Interviewer: A methionine, with its long, flexible, greasy side chain, sits on a strand of our target, a TfoX N-terminal domain-containing protein from Rubellimicrobium mesophilum. The binder is a nanobody, numbered sequentially along its chain.

The target reads: MDLAMRDRDLEQRLRADLTTRDGITETTMFGSLAFLLRGNLLACASHEGLLARLGRGNEGWALALPGVTTPMSGTRSMKGWVRLPPGLAADPALRARVLDAATAFVASLPPK

The starting nanobody reads: EVQLVESGGGLVQAGGSLRLSCVASGIGANLNSMAWYRQPPGNERDWVATIYKELTFYADSVKGRFTVSRDNAKNTLYLQMNSLEPEDTATYYCWDALNRIWGQGTLVTVSS

Predicted starting complex, target first:
């Protein structure tokens, strides 16, 4: 997993999707653009696609799509997270659905 | 405001080890969303490692050799660097991704 390689087109698409939502901030995390919702990590864009936090038990519909995977932190599986490859992340309807689900979950967490 | 101060840099022979420290201070300082970057001489700042809550992430070039960790009681982020190579020569920076604050950097020189 190489989050440090940036995908500037995907970053622009995420900005367009997220900048109007209350509590969103941008940062650089993993060497690439990441979005926090009230201090909790929501999504990240890299050349490997869109990383999004759906929450444990909420990711099944996305993982059923071909090419969507559970990302890794070292040898640890990041349960509740999904990675959409760039082709899927370019689809505005799928991206919006993923970002809406991630926003709903992350909004339920205590702010940081 | 948050301030970050790195230390522990110096001259080391290839194959050697160093541990860098980054002490965080100020209102709002916490170590949940922290990263190490490095800037080789004459080059851009490159991502090295990230710690997000209990998750750690590494650039491919340092996996297996570098370990990021923290001591919350001391508000200190660490980077343990083993099996150092001349290509690891750089100024190393601590980055607080939540507050978007850089440290001043600490120079690491790895000689052959």
């Amino acid at each position: 997993m190489d989050l440090a390689m940036r995908d500037r087109d995907l970053e622009q698409r995420l900005r367009a999707d997220l900048t109007t939502r209350d509590g969103i901030t941008e940062t650089t995390m993993f060497g690439s653009l990441a979005f926090l919702l009230r201090g909790n990590l929501l999504a990240c864009a890299s050349h490997e696609g869109l990383l999004a936090r759906l929450g444990r038990g909420n990711e099944g519909w996305a993982l059923a799509l071909p090419g969507v995977t559970t990302p890794m932190s070292g040898t640890r599986s990041m349960k509740g997270w999904v990675r959409l490859p760039p082709g899927l992340a370019a689809d505005p309807a799928l991206r919006a659905r993923v970002l809406d689900a991630a926003t709903a979950f992350v909004a339920s967490l205590p702010p940081k | 405001e948050v301030q970050l101060v790195e230390s522990g840099g110096g001259l080391v022979q290839a194959g050697g080890s160093l541990r860098l420290s980054c002490v965080a201070s100020g209102i709002g300082a916490n170590l949940n969303s922290m990263a190490w970057y490095r800037q080789p001489p004459g080059n851009e700042r490159d991502w090295v490692a990230t710690i997000y809550k209990e998750l750690t992430f590494y650039a491919d070039s340092v996996k297996g050799r570098f370990t990021v960790s923290r001591d919350n009681a001391k508000n200190t982020l660490y980077l343990q660097m083993n099996s150092l190579e001349p290509e690891d020569t750089a100024t190393y920076y601590c980055w607080d991704a939540l507050n978007r604050i850089w440290g001043q950097g600490t120079l690491v020189t790895v000689s052959s």

How firm is the evidence?

Designer: All structures and outcomes here are computed, so experiments might tell a different story. The starting nanobody has no reliable predicted position on the target.

Interviewer: What does R100→K do in the binder's CDR3?

Designer: It ranks worse than the start. Lysine keeps the positive charge with fewer hydrogen-bond donors, but neither design docks convincingly, so contacts offer no explanation.

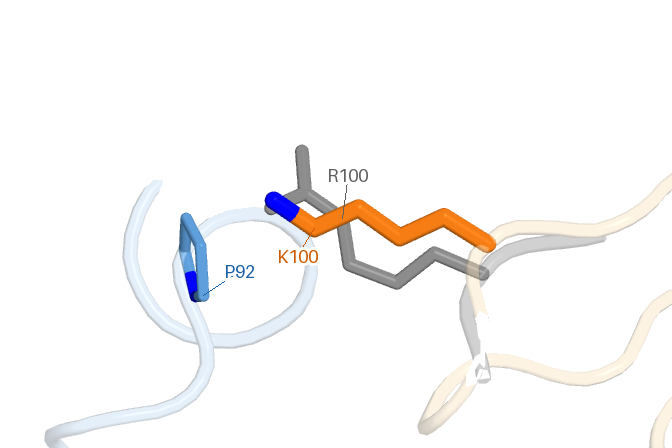
R100→K near target P92, with the old binder laid onto the new pose; in close-ups, old side chains are gray, new ones orange and target residues blue. Only one of the repeated predictions is pictured each time, with dashes for its possible hydrogen bonds; only those that persist from model to model count as bonds in the text.

Interviewer: And Y52→F, in CDR2?

Designer: Predicted affinity falls. The ring loses its hydroxyl, and the binder's placement stays uncertain.

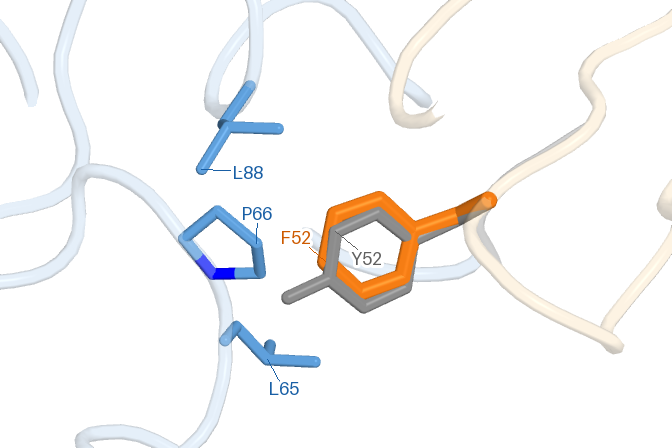
Y52→F with target L65, P66 and L88, the old binder overlaid on the new pose.

Interviewer: What about F57→D, also in CDR2?

Designer: That is predicted to bind worse. A small acid replaces an aromatic ring, with no dependable interface to interpret.

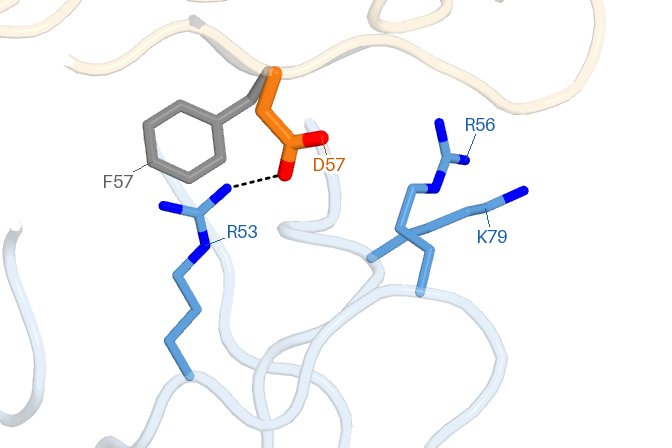
F57→D with target R53, R56 and K79, the old binder overlaid on the new pose.

Interviewer: And F57→V?

Designer: It also ranks worse, with the pose unresolved. Keeping this position hydrophobic is apparently not enough.

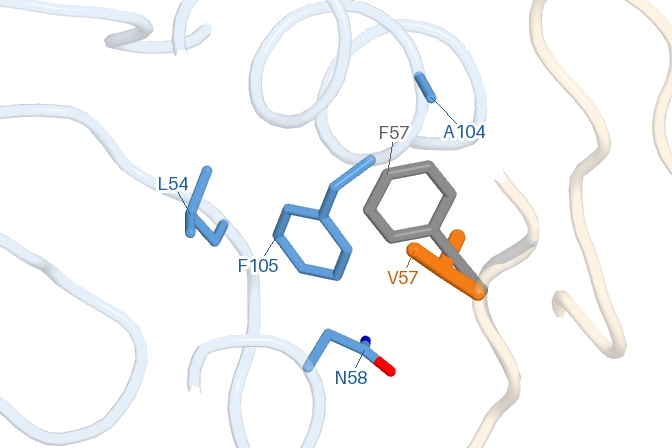
F57→V with target L54, N58, A104 and F105, the old binder overlaid on the new pose.

Interviewer: How does L98→R fare in CDR3?

Designer: Predicted affinity drops. A long, charged side chain replaces a hydrophobic one, and no clear docking emerges.

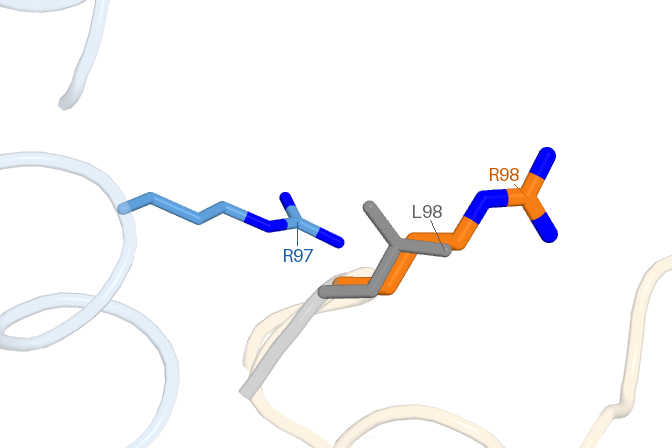
L98→R with target R97, the old binder overlaid on the new pose.

Interviewer: And L98→N together with R100→K?

Designer: The pair ranks worse, again without a trustworthy pose. The starting sequence remains the best design so far.

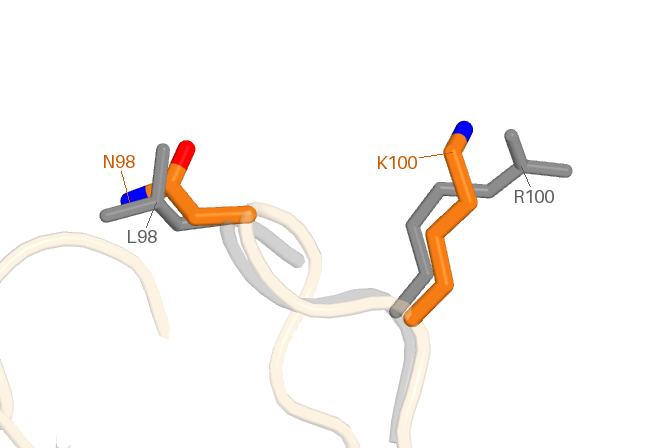
L98→N and R100→K, the old binder overlaid on the new pose, with no target residue close enough to draw.

Interviewer: What happens with S33→Y, in CDR1?

Designer: Predicted affinity rises sharply, and the change is kept. The binder now has a well-defined pose, with Y33 lying against the target's M29 and L36 and hydrogen-bonding to its G39 backbone. Tyrosine probably suits this spot because its ring covers hydrophobic side chains while its hydroxyl reaches the main chain. Serine is too short to do both.

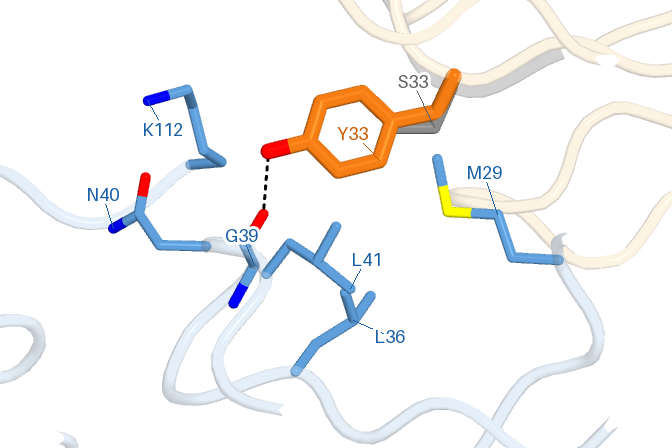
S33→Y with target M29, L36, G39, N40, L41 and K112.

Interviewer: On that design, what does Y52→L do?

Designer: It ranks far worse. The binder's Y52 rests against the target's M29, L41 and W81, and with leucine the pose becomes unreliable. At this stage, the interface seems to depend on the larger ring.

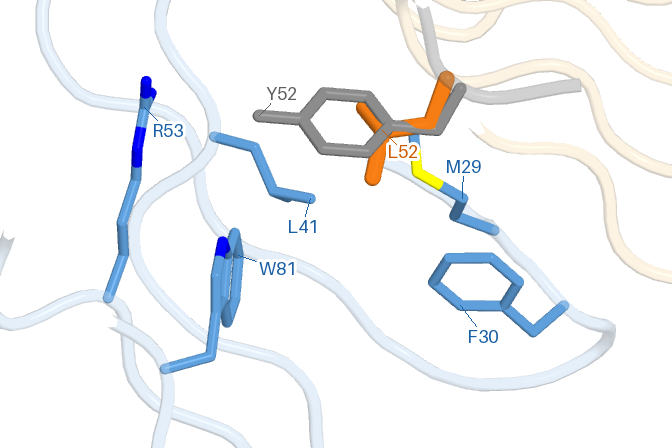
Y52→L with target M29, F30, L41, R53 and W81.

Interviewer: And L55→F, further along CDR2?

Designer: This is predicted to bind better and becomes the best design so far. Phenylalanine meets the same target loop residues as leucine, S73, R76 and M78, perhaps fitting them better with its broad face. The binder's Y52 also gains contact with target M78, its E54 with target R76, and its Y33 a hydrogen bond to the target's L41 backbone. Binder Y37 loses touch with target T28.

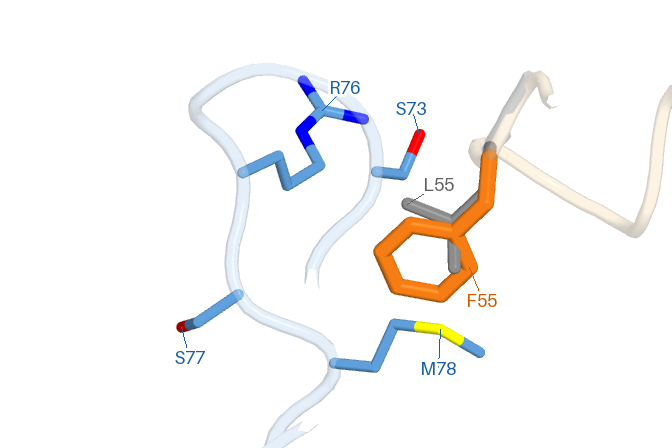
L55→F with target S73, R76, S77 and M78.

Interviewer: What does Y52→L do with F55 in place?

Designer: It ranks worse, so tyrosine stays. Leucine holds on to the target's L41 and W81 but gives up M29 and M78. The binder's Y33 also leaves target L36, and its T50 loses a hydrogen bond to the target's M29 backbone. The pose survives this time, possibly helped by F55.

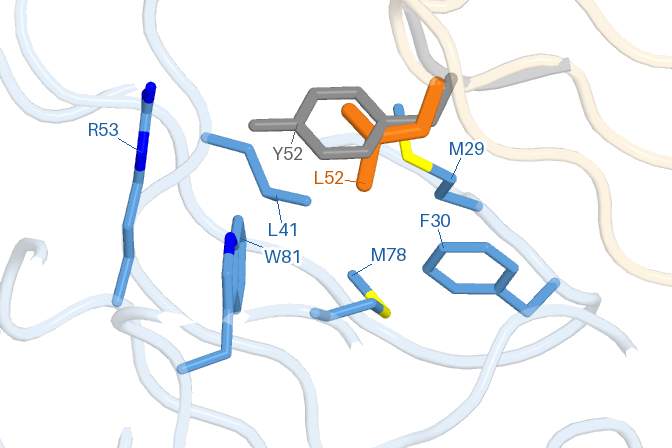
Y52→L with target M29, F30, L41, R53, M78 and W81.

Interviewer: What about T56→S, next door in CDR2?

Designer: Predicted affinity is about the same, and threonine is retained. The hydrogen bond to target S73 comes from the binder's backbone, so it survives losing a methyl group. Binder E54 stops packing against target R76, at little apparent cost.

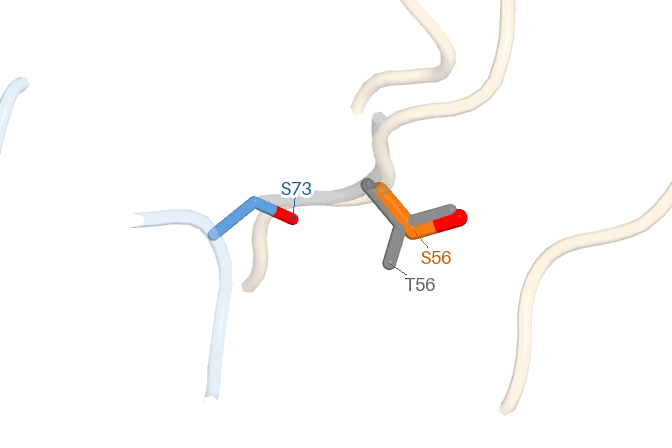
T56→S with target S73.

Interviewer: And Y33→W combined with E54→A?

Designer: Together they rank far worse, and the docking becomes uncertain. Binder Y33 had covered the target's M29, L36 and L41 and bonded to its backbone at G39 and L41. Binder E54 had leaned on target R76 and bonded to it through its own backbone. Tryptophan is bulkier and lacks the hydroxyl, while alanine removes reach and charge, so either could be responsible.

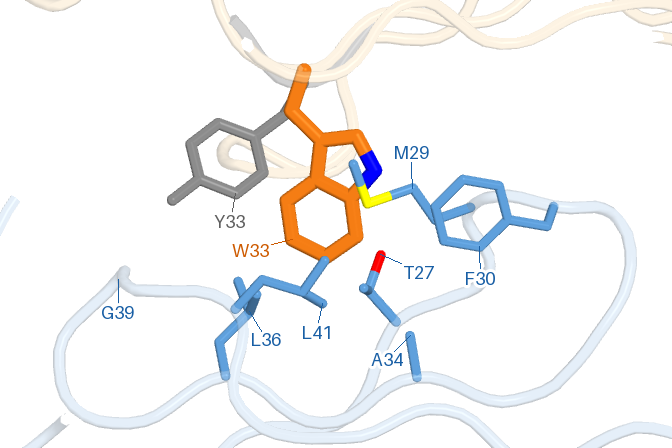
Y33→W laid onto the earlier pose, with target T27, M29, F30, A34, L36, G39 and L41.

Interviewer: How about N32→D, in CDR1?

Designer: Predicted affinity rises, and the change carries forward. Both side chains only graze the target's M29, but the binder's Y33 now reaches target K112. A negative charge near that lysine may help, though no salt bridge appears in this round.

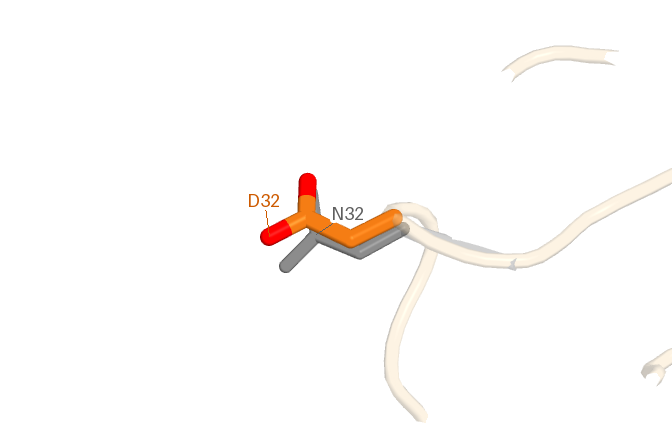
N32→D, with no target residue close enough to draw.

Interviewer: What does L98→W do?

Designer: It is predicted to bind much worse. The binder's leucine sits against target G39, and with tryptophan there is no convincing pose. A glycine allows close approach, which may leave little room for a double ring.

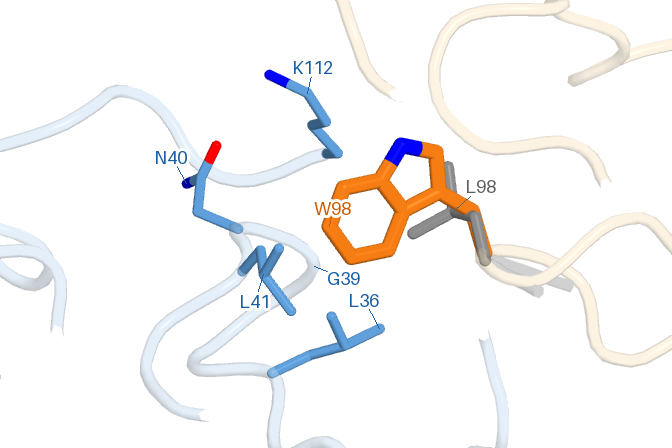
L98→W laid onto the earlier pose, with target L36, G39, N40, L41 and K112.

Interviewer: And its CDR3 neighbour, A97→I?

Designer: Predicted affinity falls steeply. The binder's backbone still bonds to target T27, but alanine's contact with target M29 goes. Binder Y33 also loses the target's M29, L36 and G39. The branched side chain probably crowds the tyrosine out of position.

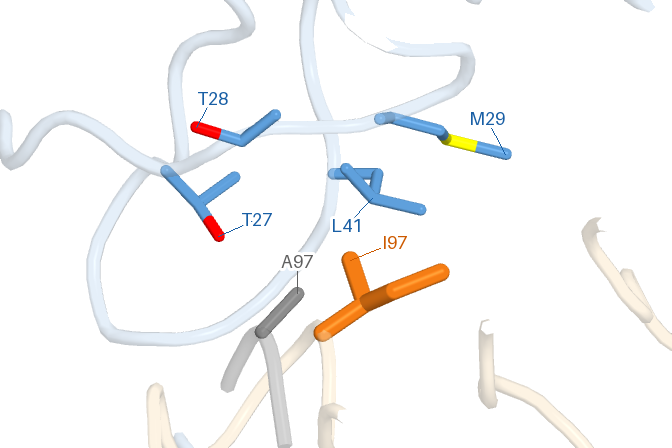
A97→I with target T27, T28, M29 and L41.

Interviewer: What happens when Y52→L comes with K53→N, in CDR2?

Designer: The pair ranks better, and both enter the best design so far. Leucine keeps the target's L41 and W81 while giving up M29, F30 and M78. The binder's K53 had been close to the like-charged target R53, whereas neutral asparagine just brushes the target's R53 and K112.

Binder D32 now forms a salt bridge with target K112, and Y33 gains target N40 but loses its bond to G39. Binder W47 loses the target's A4 and G31. Since leucine alone ranks worse in earlier backgrounds, relief of charge repulsion is a plausible explanation, but no round isolates K53→N.

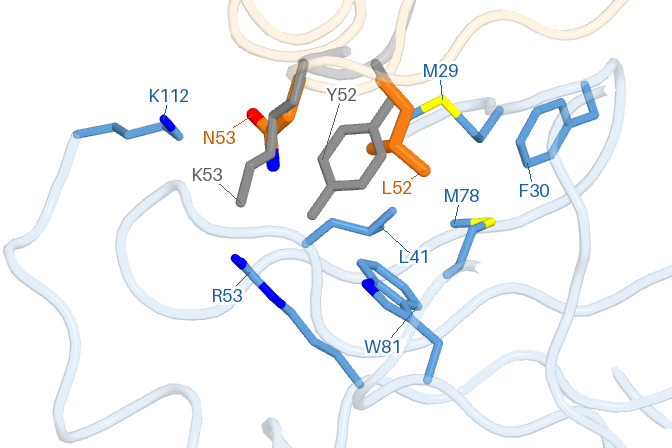
Y52→L and K53→N with target M29, F30, L41, R53, M78, W81 and K112.

Interviewer: What about T56→A?

Designer: The ranking hardly moves, and threonine stays. The binder's backbone bond to target S73 persists, suggesting that even the hydroxyl is dispensable.

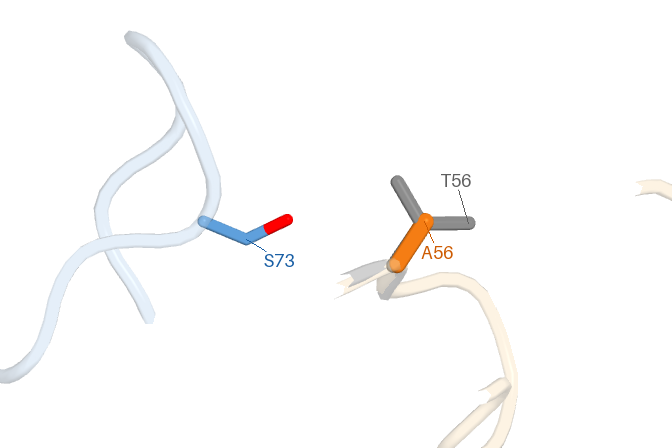
T56→A with target S73.

Interviewer: And D32→W with R100→H?

Designer: That ranks far worse, with no reliable pose. Tryptophan cannot replace binder D32's salt bridge to target K112. Histidine is shorter than binder R100, which lies along target T27 and bonds to the target's E26 backbone. Their separate costs are unknown.

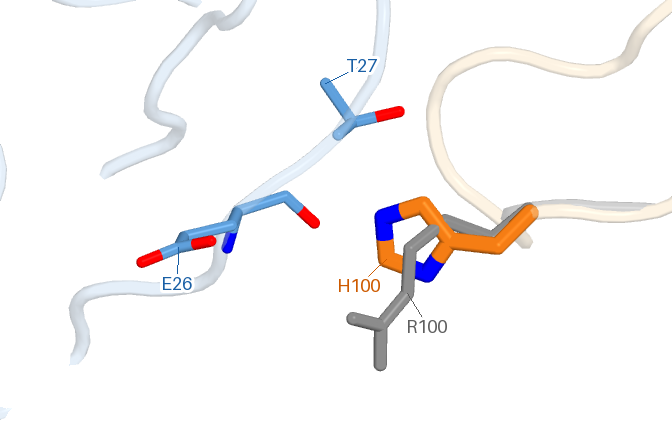
R100→H laid onto the earlier pose, with target E26 and T27.

Interviewer: How does F55→L with R100→K fare?

Designer: Predicted affinity falls a long way. Leucine keeps the target's S73 and M78 but loses R76. Lysine preserves arginine's contacts with target E26 and T27, and binder W47 regains target G31. The lost ring is a likely contributor, but R100→K alone also ranks worse in the starting design, so both may matter.

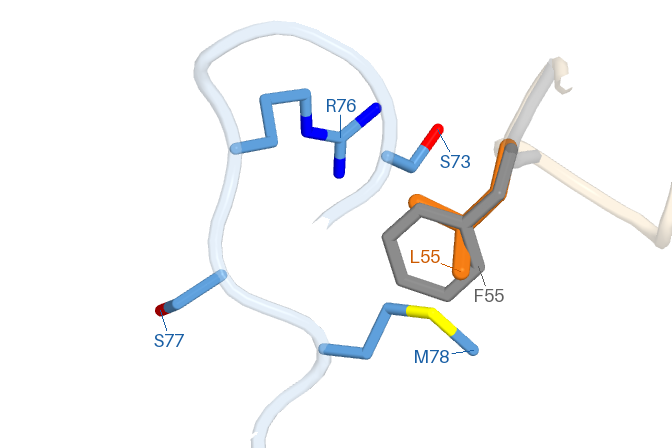
F55→L with target S73, R76, S77 and M78.

Interviewer: Which design comes out best overall?

Designer: The one carrying N32→D, S33→Y, Y52→L, K53→N and L55→F. It is predicted to bind far better than the start, with a confidently modelled interface.

Its sequence is: EVQLVESGGGLVQAGGSLRLSCVASGIGANLDYMAWYRQPPGNERDWVATILNEFTFYADSVKGRFTVSRDNAKNTLYLQMNSLEPEDTATYYCWDALNRIWGQGTLVTVSS

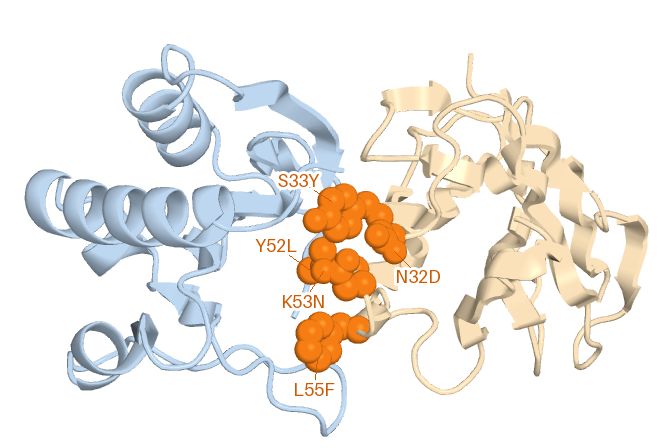
The whole final complex, target pale blue and binder pale orange, with side chains that differ from the start as orange spheres.

Interviewer: So what does this target want from a binder?

Designer: The predictions favor tyrosine at binder position 33, covering the target's M29, L36 and L41 and bonding to its backbone. They favor phenylalanine at 55 against the target's S73, R76 and M78, and aspartate at 32 facing target K112. Binder position 52 offers a hydrophobic side chain to target L41 and W81, with leucine favored only in the design that also has neutral N53.

The binder's W47, T50 and F57 surround target F30, while its Y37 bonds to target G31, and its W95, A97 and R100 hydrogen-bond along the target strand from E26 to T28. The binder's backbone at 54 and 56 holds the target's R76 and S73, and 56 tolerates serine or alanine.

The predictions argue against extra bulk at binder positions 97 and 98, against replacing R100 and, more tentatively, against tryptophan at 32 or 33 and a positive charge facing the target's R53.